# Fitting a helical minibinder to a Streptomyces 2TM effector domain

A lone arginine marks one edge of a largely hydrophobic, helical site on our target, the SMODS and SLOG-associating 2TM effector domain-containing protein from Streptomyces. A 74-residue minibinder meets this site mainly through its third helix. All structures and binding outcomes here come from computational prediction, not measurement.

Target sequence: MSLIPDGIPESHRAIAQEADRIHESALWSAQGQFEQAKLWRLINLMLGVPAAALAAISGGTALGGDLGIWPGVLALISAAFSATLTTVNASRRMTQAQASASAYLELQTAARQFLTIDLADLSREDARDALRNLTNTRDELNKTSDPPGRLAYKKSSKNISGGGQSYATDEGE

Starting binder: SDEMLEEFVEFLADFIENAEDDNVEDYIRRFNEMLAKYNDDPEETRIFKIVLILWFLIALLLFFIKEYLRRHHN

A model of the two together, with the target as the first chain:
């Protein structure tokens, strides 16, 4: 949805259009990072819960008596879940995705406030400087965010307007 | 990922209900074919496949424990 005010000077229109693109891009990037965080939370649970449950069952069966190798086998499978959880570090990846999502929401809010509140009261020079700050923030977030859901893959035309890089203005819808 | 999880849950339910000594190798083959449907390029997909493999190993463990106990009445 475009946030460009109707009454802006023509001299500010290009600045407003670029800020609106940054606003939309930031929203989509935030959504992508939230979805990554949900995935890492699921992976964290799917590894951690079985690790704990199998360890408890292994201990209980070892204390219960003469079950031979089965407590050991359960402990080894529990260790496989724990080792995978530690190696993947899903908790850190989840936290990183959440932090990136929050940063993109801050950018989205800054762009929205620039368009709906500040732009009408700024000189063209000050509006251009504010746009530069929004652009720099977007570029910094794009450089520092974990790219797995946003990675342009080399196979085929990987410049697809997928997830976080597809703009509504590109589609003309 | 939702599609892969849903397919895995259905596969696992079928395995738990219907696995026998004479068809368990077919279930292993079907599991491998299910994983091969999904592209490994995203790291998330590769890691999720590892998670599904670990869960299927639990199911296989339970199957073999059940068969051991059935044969020995321990």

Each round modifies the current lead, meaning the best design so far, and is judged against it.

## The hydrophobic face of helix 3

After I58L in round 1, the binder is predicted to hold the target far more tightly than the starting design does, and it becomes the current lead. Binder Ile58 touches target Leu54 and Phe81. Leucine keeps only the Leu54 contact, while binder Tyr68 newly meets target Trp70. Moving the side-chain branch away from the backbone may let the helix settle differently, since the local contacts alone don't explain the gain.

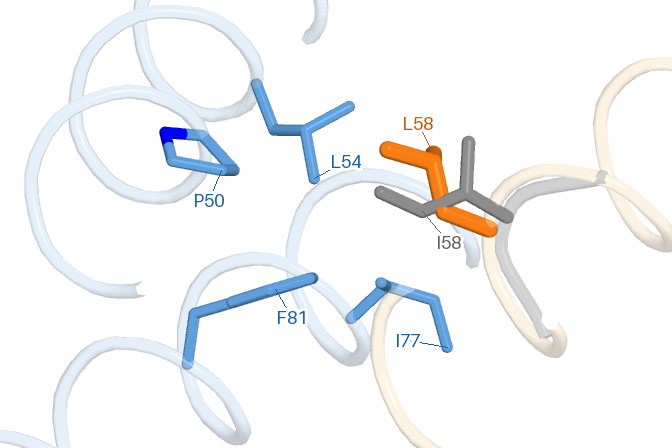
I58L, with the old side chain in gray, the new one in orange, and target Pro50, Leu54, Ile77 and Phe81 in blue. Here and below, any dashes link polar atoms that lie close in one sampled model; the description keeps to bonds found in a majority of the models.

Round 2 tries I47M, which on this prediction would make binding far weaker, so the lead stands. Binder Ile47 nestles against target Trp40, Ile43 and Val88, but with methionine the binder cannot be placed reliably. A longer, more flexible chain may fit this patch poorly despite being hydrophobic.

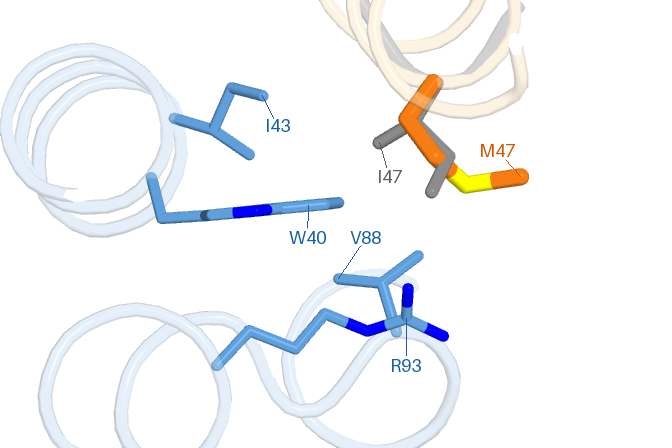
I47M beside target Trp40, Ile43, Val88 and Arg93.

Carrying F48M in round 3, the binder is expected to bind better than the current lead, and the change is kept. Binder Phe48 lies against target Leu42, Ile43 and Met46, and methionine retains Ile43 and Met46. Here a flexible chain may follow the aliphatic surface more comfortably than a rigid ring.

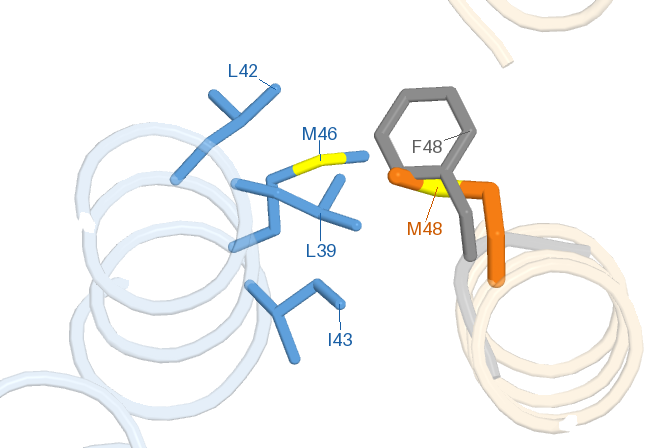
F48M beside target Leu39, Leu42, Ile43 and Met46.

## The binder's N-terminus and loop

Round 4 pairs D2G/P42S, and in predicted binding it roughly matches the current lead, which stays. Asp2, in binder helix 1, forms a salt bridge with target Lys155 that glycine cannot make. Loop position 42 has no lasting target contact as proline or serine. The bridge looks dispensable, although neither change is tested alone.

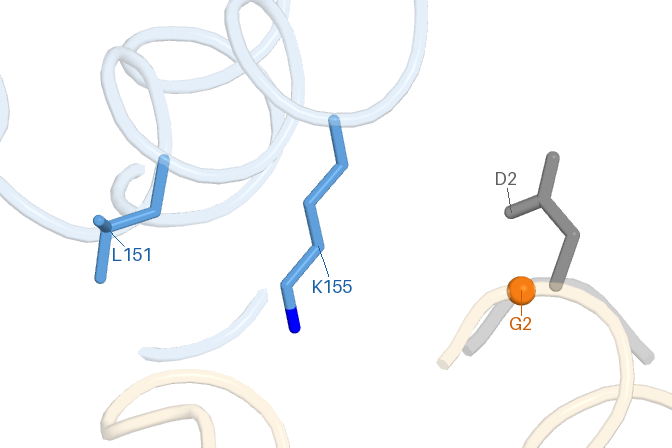
D2G near target Leu151 and Lys155.

## The polar edge and the neighboring core

In round 5, the E44F variant is predicted to perform far worse than the current lead and is dropped. Binder Glu44, early in helix 3, hydrogen-bonds to target Gln36 and the Gly149 backbone while resting against Leu39 and Trp40. Phenylalanine keeps that packing and reaches target Ile43, but cannot form those hydrogen bonds. Extra hydrophobic contact apparently doesn't repay their loss.

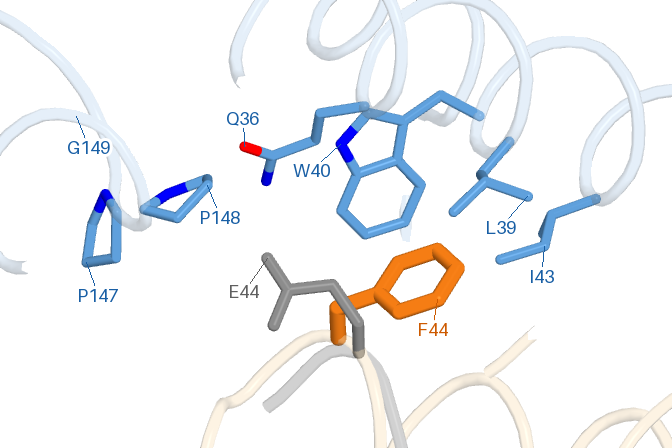
E44F among target Gln36, Leu39, Trp40, Ile43 and Gly149.

Should round 6's L54V be adopted, the modelled hold on the target would be far weaker, so leucine stays. Binder Leu54, midway along helix 3, contacts target Phe81 and Thr84, whereas the valine variant has no dependable bound structure. Valine's shorter reach and lower helix propensity could both contribute.

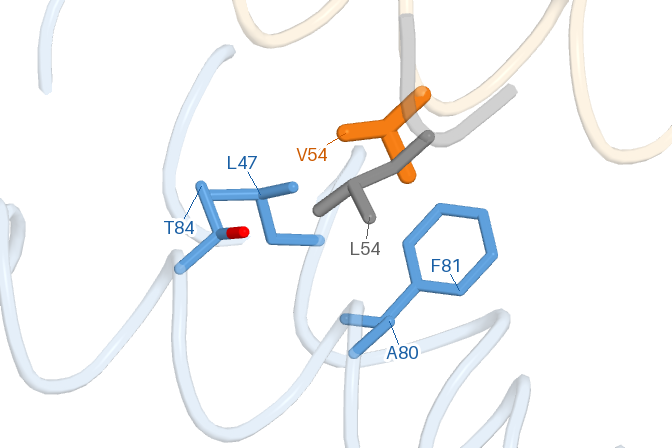
L54V facing target Leu47, Ala80, Phe81 and Thr84.

After I47F in round 7, the binder is predicted to grip far more loosely than the current lead, which is retained. Isoleucine's fit against target Trp40, Ile43 and Val88 gives way to an uncertain placement. Together with the methionine result, this suggests that the patch selects for a compact, branched shape.

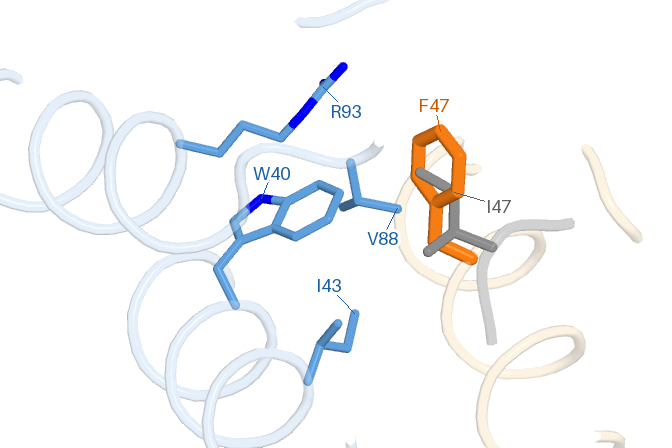
I47F beside target Trp40, Ile43, Val88 and Arg93.

Round 8 combines E43Q/W55M, which on this prediction would make binding much weaker, and neither change is kept. Binder Glu43 forms a salt bridge with target Arg93, while binder Trp55 hydrogen-bonds to the target Met46 backbone and lies against Pro50 and Phe81. Glutamine removes the charge, and methionine removes the ring and its NH donor. No trustworthy complex emerges, and we can't divide the blame.

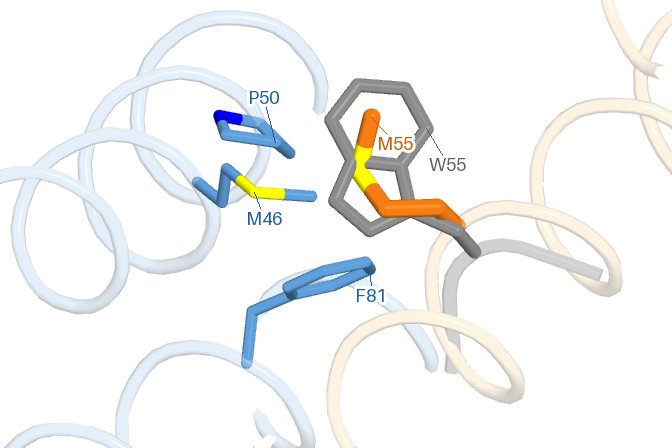
W55M near target Met46, Pro50 and Phe81.

Carrying I47R/L54K in round 9, the binder is expected to bind far worse than the current lead and is set aside. Positive charges replace the side chains that meet target Trp40, Ile43 and Val88, and Phe81 and Thr84, respectively. The binding mode becomes unclear. Burying charge against mostly nonpolar surface is a plausible cost at either position.

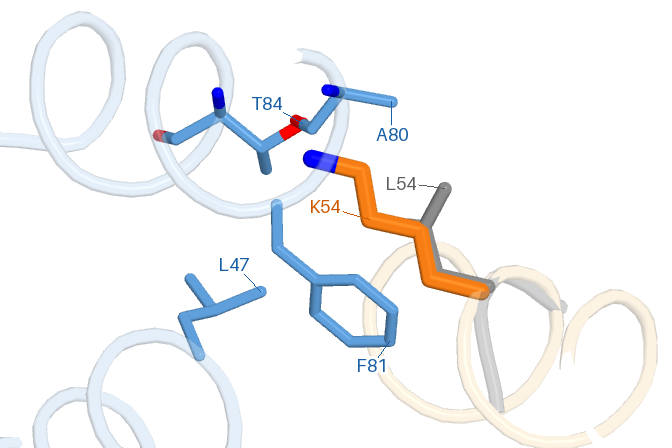
L54K, laid onto the earlier design's pose, with target Leu47, Ala80, Phe81 and Thr84.

Round 10 brings I47E, which falls far short of the current lead in predicted binding, so isoleucine remains. No convincing arrangement replaces its packing with target Trp40, Ile43 and Val88. Glutamate lacks isoleucine's compact shape and probably also pays to shed water from its carboxylate.

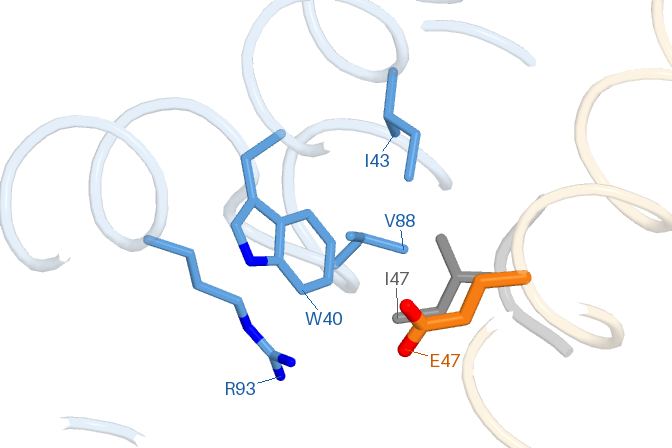
I47E beside target Trp40, Ile43, Val88 and Arg93.

In round 11, the E43W variant is computed to perform far worse than the current lead and is discarded. Tryptophan leans on target Trp40, but the salt bridge to Arg93 disappears, as does binder Glu44's hydrogen bond to target Gln36. As in round 5, aromatic packing seems a poor trade for polar pairing at this edge.

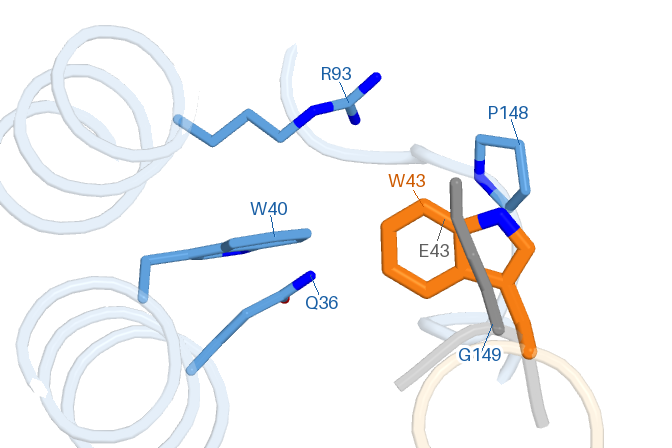
E43W, with the old binder laid onto the new pose, near target Gln36, Trp40 and Arg93.

Should round 12's E44K be adopted, the target is predicted to be held far more weakly, so glutamate stays. Its carboxylate can accept hydrogen bonds from target Gln36 and the Gly149 backbone, whereas lysine's ammonium group only donates. The variant's placement is unreliable, but a need for an acceptor would fit both this result and E44F.

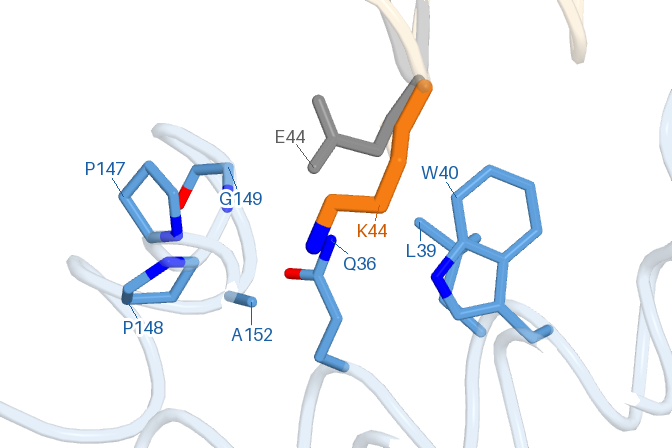
E44K, laid onto the earlier design's pose, with target Gln36, Leu39, Trp40 and Gly149.

After L58Y in round 13, the modelled grip is far looser than that of the current lead, which stands. In this lead, binder Leu58 touches target Leu54 and also Phe81. With tyrosine, the docking is left in doubt. Its bulky ring and polar hydroxyl may not suit a spot that distinguishes even leucine from isoleucine.

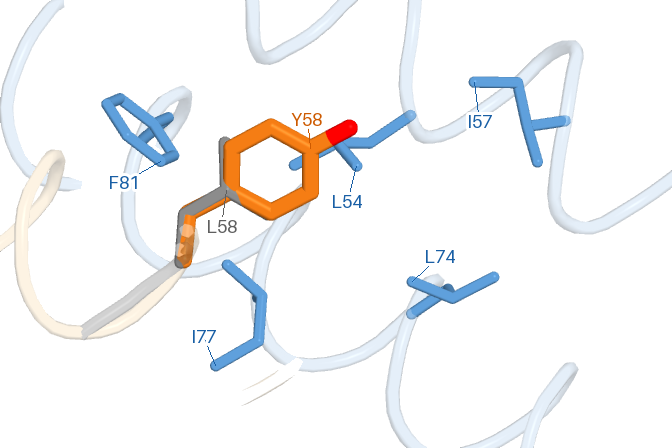
L58Y, laid onto the earlier design's pose, with target Leu54, Ile57, Leu74, Ile77 and Phe81.

## The helix 1 flank

Round 14 tries L5Q/N39D, which on this prediction would leave binding about the same, and the lead is unchanged. Binder Leu5 rests on target Met46, while glutamine only grazes target Leu39. Binder loop position 39 makes no consistent contact either way. This flank appears fairly tolerant.

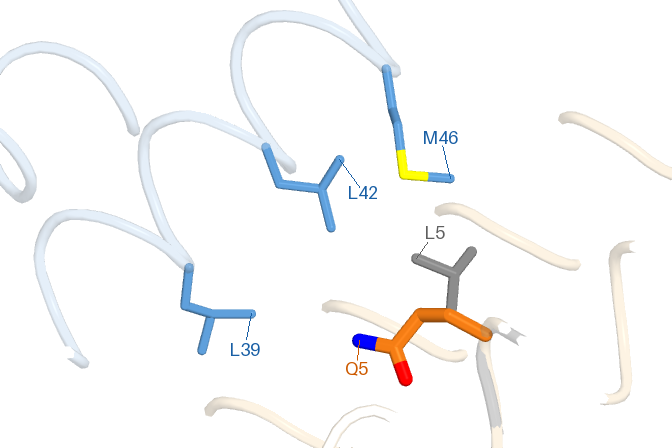
L5Q near target Leu39, Leu42 and Met46.

## The patch around target Trp70

Carrying L61A/F64H in round 15, the binder is predicted to bind better than the current lead and replaces it. In helix 3, Leu61 sits against target Trp70 and Val73, while alanine just brushes these, Leu74 and Ile77. Binder Phe64 has no stable contact, but His64 meets Trp70. Binder Tyr68 leaves Trp70 for target Leu67 and a hydrogen bond to the Asp66 backbone, and binder Leu58 loses target Phe81. Alanine may make room for this rearrangement, but the credit belongs to the pair.

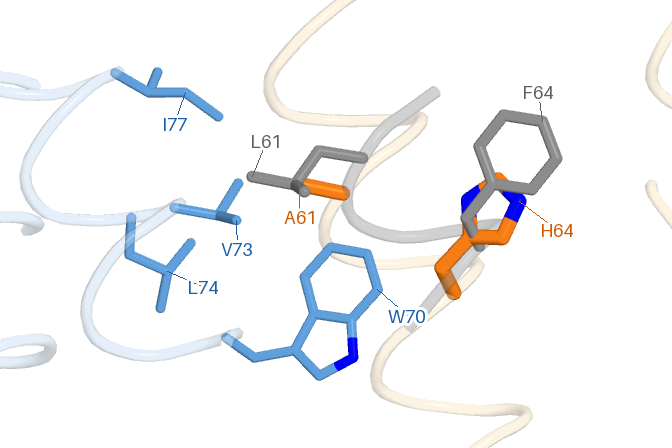
L61A/F64H beside target Trp70, Val73, Leu74 and Ile77.

## The whole interface

The best design overall carries F48M/I58L/L61A/F64H. It is predicted to bind far better than the start, with a confidently modelled interface.

Final binder: SDEMLEEFVEFLADFIENAEDDNVEDYIRRFNEMLAKYNDDPEETRIMKIVLILWFLLALALFHIKEYLRRHHN

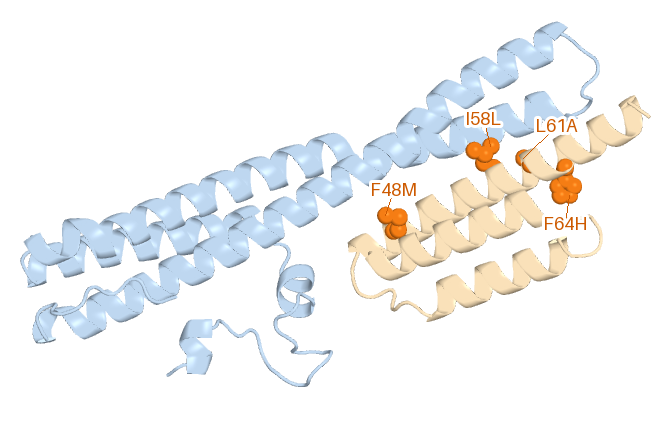
The final complex, with the target in pale blue, the binder in pale orange and side chains that differ from the start as orange spheres.

The predictions favor a helix with a closely fitted hydrophobic face and an acidic end. At that end, binder Glu43 pairs with target Arg93, and binder Glu44 with target Gln36. Along the face, they favor compact isoleucine at binder position 47, flexible methionine at 48, and leucine at 54 and 58. Binder Val51, Trp55, Ile65 and Leu69 add packing, though none is tested alone. Near target Trp70, they favor a small residue at binder position 61 together with histidine at 64, with Tyr68 reaching the adjacent target loop.

The changes tried in helix 1 and the binder's loop make little predicted difference. What the predictions disfavor is an aromatic in place of either glutamate, charge reversal at 44, charge in the hydrophobic face, or a mismatched shape: methionine or phenylalanine at 47, valine at 54, or tyrosine at 58.